# Mutating a minibinder against universal stress protein Rv2026c/MT2085

Target sequence: MQNTDAYTVVAGVDGSPQSHEALAWAAEEARIRGGRLVAVTAWELPILTTGGYETVSMDREAFASVAAGLLDSALQTLTRGDVPIQTVVSHGSPAKVIIEAAKDADLVVVGSRGLGGFTGLLLGSVSANLVHHCPCTVVVVRPAR

Starting binder: LPPPRPNITITVDADGNPDRVDVTLSGVETEEERRALERKAERELAVLRRLQRIYAARKRAAQ

Modelled complex:
Amino acid sequence: MQNTDAYTVVAGVDGSPQSHEALAWAAEEARIRGGRLVAVTAWELPILTTGGYETVSMDREAFASVAAGLLDSALQTLTRGDVPIQTVVSHGSPAKVIIEAAKDADLVVVGSRGLGGFTGLLLGSVSANLVHHCPCTVVVVRPAR
Amino acid sequence: LPPPRPNITITVDADGNPDRVDVTLSGVETEEERRALERKAERELAVLRRLQRIYAARKRAAQ
Repeated sequence: MQNTDAYTVVAGVDGSPQSHEALAWAAEEARIRGGRLVAVTAWELPILTTGGYETVSMDREAFASVAAGLLDSALQTLTRGDVPIQTVVSHGSPAKVIIEAAKDADLVVVGSRGLGGFTGLLLGSVSANLVHHCPCTVVVVRPAR
Repeated sequence: LPPPRPNITITVDADGNPDRVDVTLSGVETEEERRALERKAERELAVLRRLQRIYAARKRAAQ
């Protein structure tokens, strides 16, 4: 909820190689613009179905801890330099968490699953939601070949 | 999720080159609004292209 005047780049991180590439691009863009990076990871409580019943795991701390670990691992892959980095680990769907973090941001950066797929039209579900719902400009980083 | 909205999406390749710019026209009702969104997209693309040279140079130096 902190409001800043610095140029703010939000990056979504889910532990995939594509999200790591997006994170690296976002960090460098924030550095070049003299701004800051907000690295965001979401976690959810899984719904398990057994015998026609749905149950929800209530081990919130375990799932939050795994998400925090994924974020830490991703950040360790960066050459960070002097760019300020804020981390956010939040409960919710990835798209919702990223959109909430983006309300005061100038740029959202995510990886693409599928621009190099069969037609270049396929996006991961998170990036597709951001394209249509995000409050600021979205950058989609295609994977290296 | 909030309702769909006008927005700008820029796709960059692994070298940081912007290679696609899309504008989402949801909620755009007039030609003036459309032109304003297109001008904003052109400005943002121009900034990213200018900065891409810096990004590429720094990426090469880090290797």

All structures here are modeled, and all binding outcomes are predictions from those models rather than measurements.

## Asn7→Asp + Arg58→Lys

This pair is predicted to render the binder far less potent. In the starting design, binder Asn7, on the first strand, hydrogen-bonds to the backbone of target Cys134 and Cys136, while Arg58, on the helix, forms a salt bridge with target Glu28.

The mutant cannot be placed reliably on the target. Asp lacks the amide that lets Asn donate to backbone carbonyls, a plausible cause, though Lys58 may contribute.

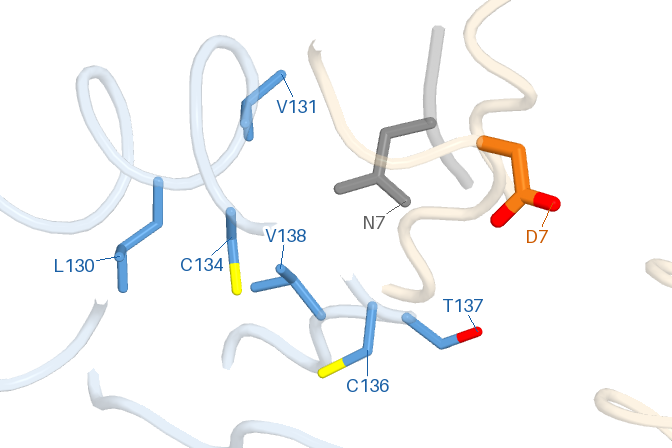
Asn7→Asp near target Cys134 and Cys136, with the old side chain gray, the new one orange and target residues blue. Only one of the repeated predictions is pictured each time, with dashes for its possible hydrogen bonds; the text follows the consensus of the predictions, so the two can differ.

## Thr11→Glu + Leu25→Tyr

In the calculations, these mutations leave binding essentially unchanged. On the binder's first strand, Thr11 rests against target Arg142, and Glu turns that contact into a salt bridge. Binder loop position 25 has no lasting contact with either side chain. The new charge pair may only repay the cost of shedding water.

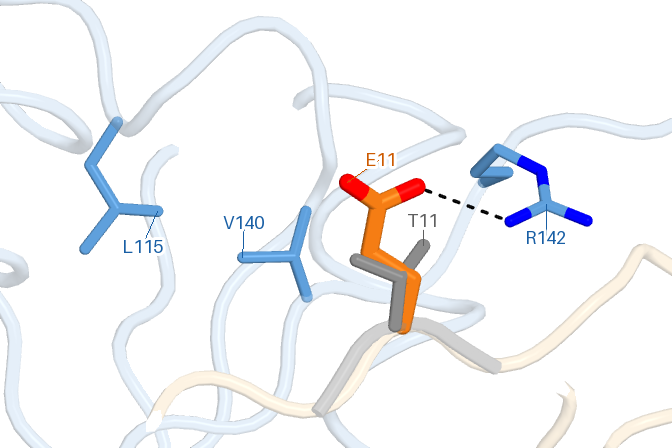
Thr11→Glu beside target Val140 and Arg142.

## Arg5→Gln + Ser26→Asp

If these loop mutations are introduced, binding is expected to improve. Binder Gln5 keeps the backbone hydrogen bond to target His132, gives up Arg's contact with Pro135 and gains a hydrogen bond to the backbone of His133. Binder Asp26 hydrogen-bonds to target His132, where Ser had no stable partner.

Either addition could help by satisfying polar groups around these histidines. This mutant becomes the parent sequence.

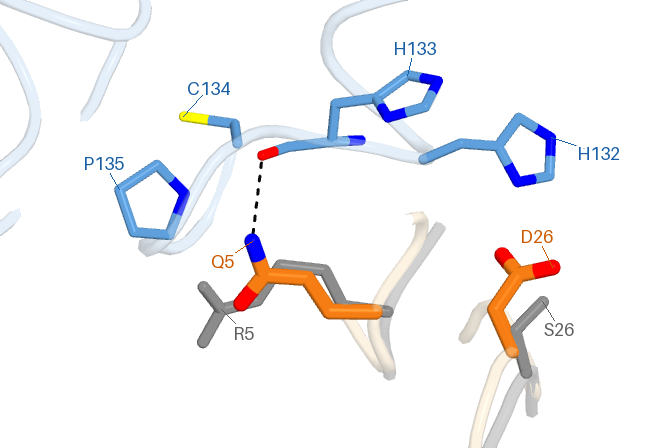
Arg5→Gln + Ser26→Asp around target His132, His133 and Pro135.

## Ile10→Lys + Leu51→Trp

These mutations make the modeled binder much less potent, and no dependable complex emerges. In the parent sequence, the backbone of Ile10 pairs with target Val138 and Val140, while Leu51 on the helix leans on target Ile32 and Arg33. A charge beside the paired strands could be costly, as could a bulky ring under the helix, but the effects cannot be separated.

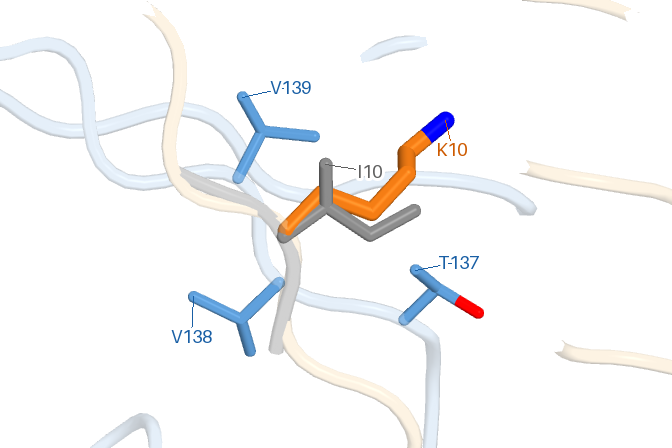
Ile10→Lys beside target Thr137, Val138 and Val139.

## Thr9→Gln

The models predict that Thr9→Gln strengthens binding. This first-strand position touches target Val131 before and after, while binder Pro2 gains contact with target His133 and binder Asn7 with Val131. The longer side chain may help the neighboring segment settle, although its own contacts do not explain the gain. Gln9 joins the parent sequence.

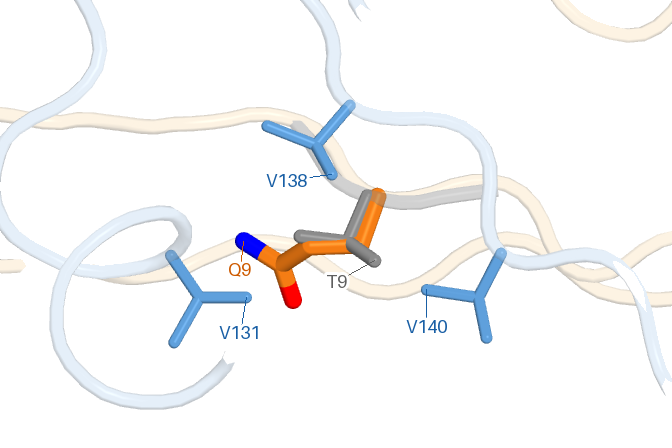
Thr9→Gln near target Val131, Val138 and Val140.

## Gln9→Leu + Leu51→Asn

With this pair introduced, predicted binding improves. Where Gln9 touches only target Val131, Leu also reaches Leu123, Val138 and Val140, a hydrophobic patch suited to its branched hydrocarbon side chain. On the binder helix, Asn51 keeps contact with target Ile32, loses Arg33 and hydrogen-bonds to Glu29.

Binder Gln5 and Asn7 also gain hydrogen bonds to the target backbone. Either mutation could account for the improvement, and both are carried forward.

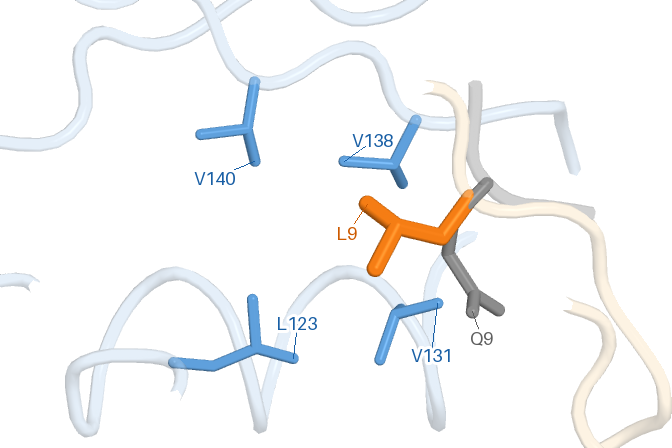
Gln9→Leu among target Leu123, Val131, Val138 and Val140.

## Val12→Lys + Asp26→His

This combination is computed to leave the binder far less potent. Like Val, Lys12 contacts target Trp25, Val139 and Val141, but the strand loses its backbone hydrogen bond to target Arg142. Binder His26 also drops Asp's bond to target His132. Putting a charge against a nonpolar surface may fray the strand's end, with the lost loop contact perhaps adding to the cost.

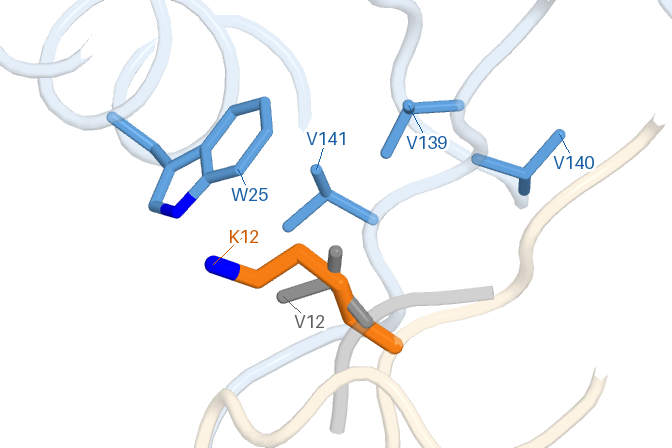
Val12→Lys against target Trp25, Val139 and Val141.

## Leu9→Ser + Arg58→Gln

In the models, this pair binds about as well as the parent sequence, which is retained. Binder Ser9 keeps only Val131 from the target's hydrophobic patch. Binder Gln58 replaces a positive charge near target Arg31 with a hydrogen bond to it. Relief of repulsion may offset the lost packing, or Leu9 may matter less than its contacts suggest.

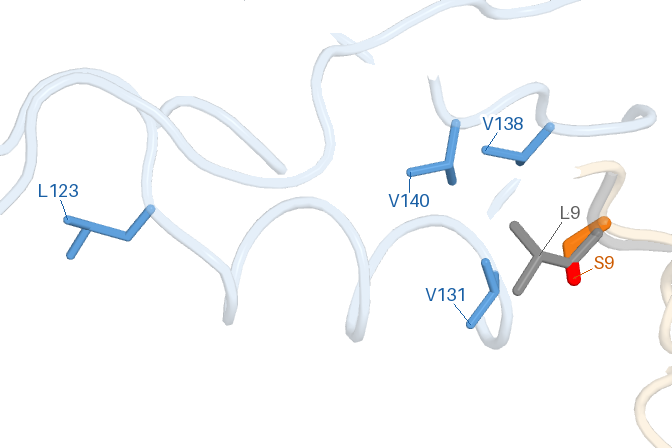
Leu9→Ser near target Leu123, Val131, Val138 and Val140.

## Asp19→Phe + Gln52→Arg

If both mutations are made, binding is expected to stay about the same. On the binder's second strand, Phe19 forfeits Asp's salt bridge to target Arg142. On the helix, Gln52 only grazes target Trp25, whereas Arg lies against it and pairs with target Glu29. The loss and gain plausibly cancel.

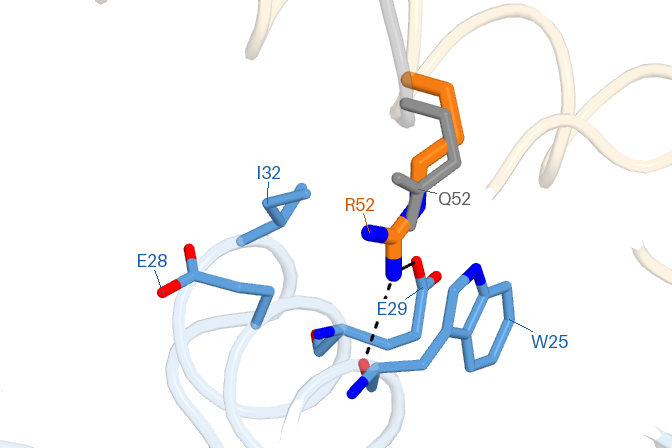
Gln52→Arg near target Trp25 and Glu29.

## Ile8→Pro + Leu9→Arg

These first-strand mutations render the binder much less potent in the predictions. Pro8 preserves Ile's contact with target Thr137 and backbone bond to Val138. Arg9 loses target Leu123 and Val138, and binder Gln5 and Asn7 lose some of their hydrogen bonds to the target backbone. Arginine's charge probably suits the hydrophobic patch poorly, and proline may also distort the strand.

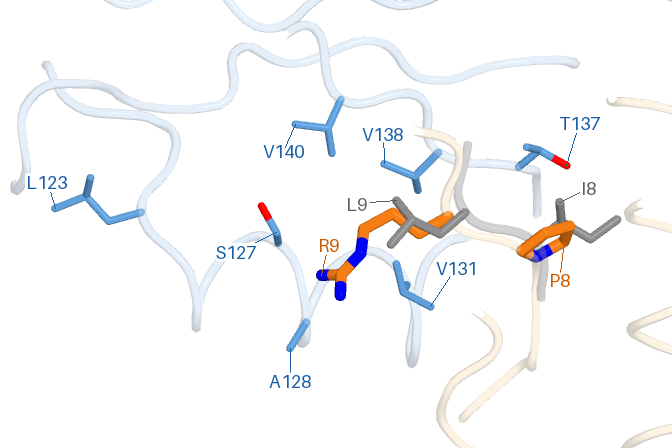
Ile8→Pro + Leu9→Arg near target Leu123, Val131, Thr137 and Val138.

## Leu1→Met

The calculations show no real change in binding for Leu1→Met. The binder's N-terminal residue stays on target His133 and trades Lys96 and Asn129 for Ile99. This loop end seems to accommodate either hydrophobic side chain, and Leu stays.

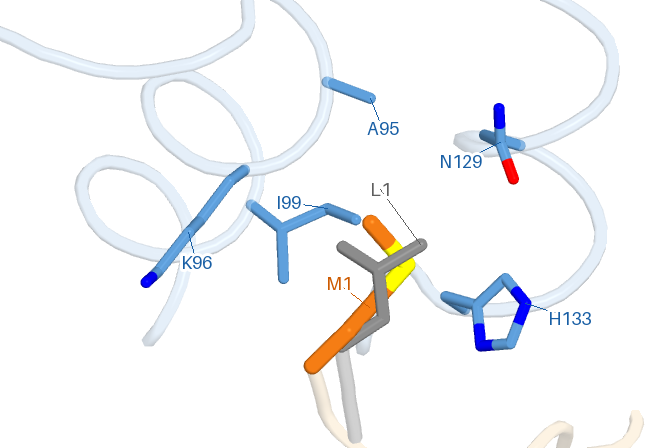
Leu1→Met near target Lys96, Ile99, Asn129 and His133.

## Arg20→Leu + Asp26→Glu

If this pair goes in, binding is predicted to weaken. On the binder's second strand, Leu20 loses Arg's marginal contact with target Leu121. Glu26 still hydrogen-bonds to target His132 and now presses against it, but binder Thr24 loses that histidine and binder Leu9 loses target Leu123. Glu's extra methylene may nudge its neighbors aside, though removing Arg20 could also matter.

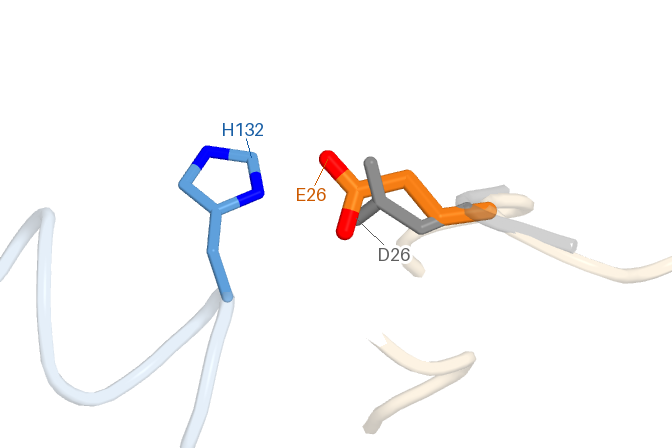
Asp26→Glu beside target His132.

## Leu48→Ile

Leu48→Ile makes the modeled binder neither more nor less potent. This helix position keeps its contact with target Trp25 and loses Glu29. Both isomers offer a nonpolar surface to the indole ring, which appears to be enough.

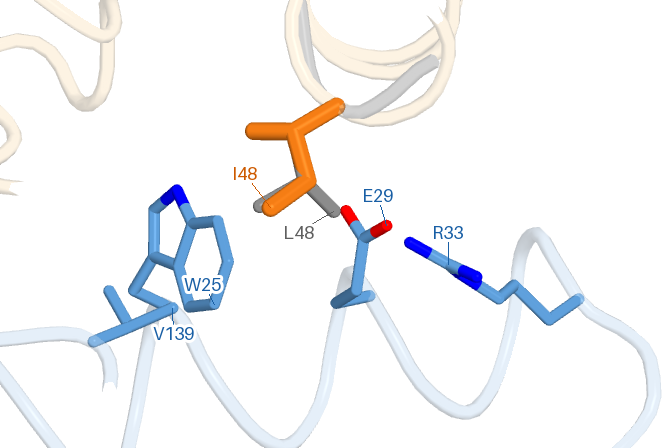
Leu48→Ile near target Trp25 and Glu29.

## Pro18→Phe

In the predictions, Pro18→Phe leaves binding much as it is. Pro, in a binder loop, only brushes target Trp25, while Phe lies against target Arg142. Binder Ala14 gains a backbone hydrogen bond to Arg142, but binder Gly16 loses its bond to Trp25 and Leu9 slips off target Val140. This looks like a reshuffle without net benefit.

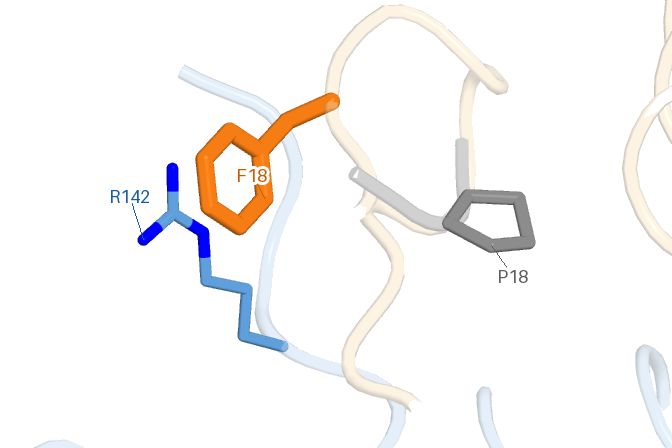
Pro18→Phe beside target Arg142, with the old binder overlaid on the new pose.

## Leu1→Asn + Ile8→Phe

With these mutations in place, computed binding weakens sharply. Binder Asn1 hydrogen-bonds to target Asn129 and keeps His133, but loses Lys96. Binder Phe8 retains the backbone pairing with target Val138, yet no longer contacts Thr137, which also loses its hydrogen bond to binder Glu44. The ring may fit poorly where the β-branched Ile sits, although the polar residue at position 1 could share the blame.

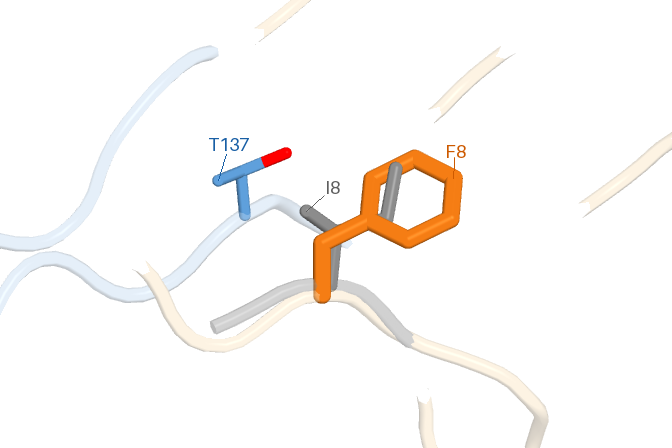
Ile8→Phe beside target Thr137.

## Gln5→Arg + Arg20→Lys

The models predict roughly unchanged binding for this pair. Binder Arg5 keeps the backbone bond to target His132 and exchanges Gln's hydrogen bonds to His133 and Cys134 for packing against His133 and Pro135. Binder Lys20 loses a faint contact with target Leu121. Tolerance of this reversal hints that Asp26 drives the earlier gain from Arg5→Gln + Ser26→Asp, though no mutant isolates it.

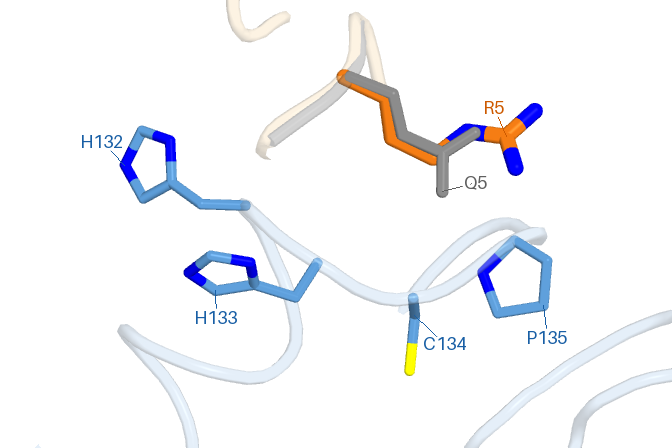
Gln5→Arg near target His132, His133, Cys134 and Pro135.

## What the predictions favor for this target

The best design carries Arg5→Gln + Thr9→Leu + Ser26→Asp + Leu51→Asn and is predicted to bind far better than the starting binder.

Its sequence: LPPPQPNILITVDADGNPDRVDVTLDGVETEEERRALERKAERELAVLRRNQRIYAARKRAAQ

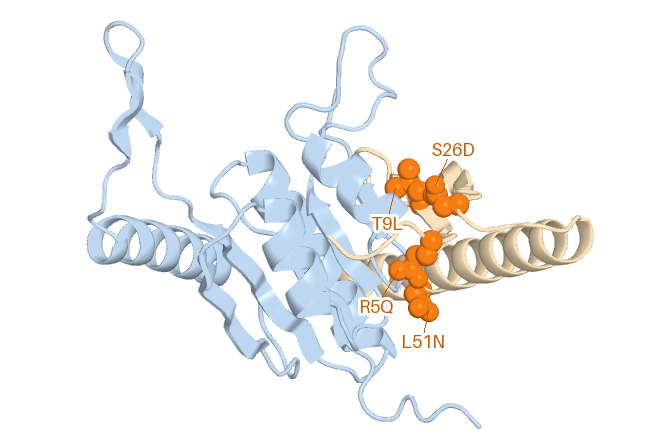
The final complex, with the target pale blue, the binder pale orange and side chains that differ from the start as orange spheres.

The predictions favor a binder strand whose backbone pairs with target Val138, Val140 and Arg142, with aliphatic side chains at binder positions 8, 10 and 12. Just before it, Asn7 supplies an amide for the target backbone. At binder position 9, Leu covers the hydrophobic patch most fully, though Gln improves on Thr, and Ser is tolerated alongside Gln58.

Around that core, the models favor a short acidic residue at binder position 26 for target His132, and accept Gln or Arg at 5 and Leu or Met at 1. On the helix, Leu or Ile at 48 covers target Trp25, and Asn51 suits target Glu29. Mutants with new salt bridges bring no net predicted gain.

Avoid positive charge at binder positions 9, 10 and 12, Asp at 7, and Pro or Phe at 8. Each warning comes from a double mutant and is individually uncertain, but every large predicted loss involves a mutation in this strand.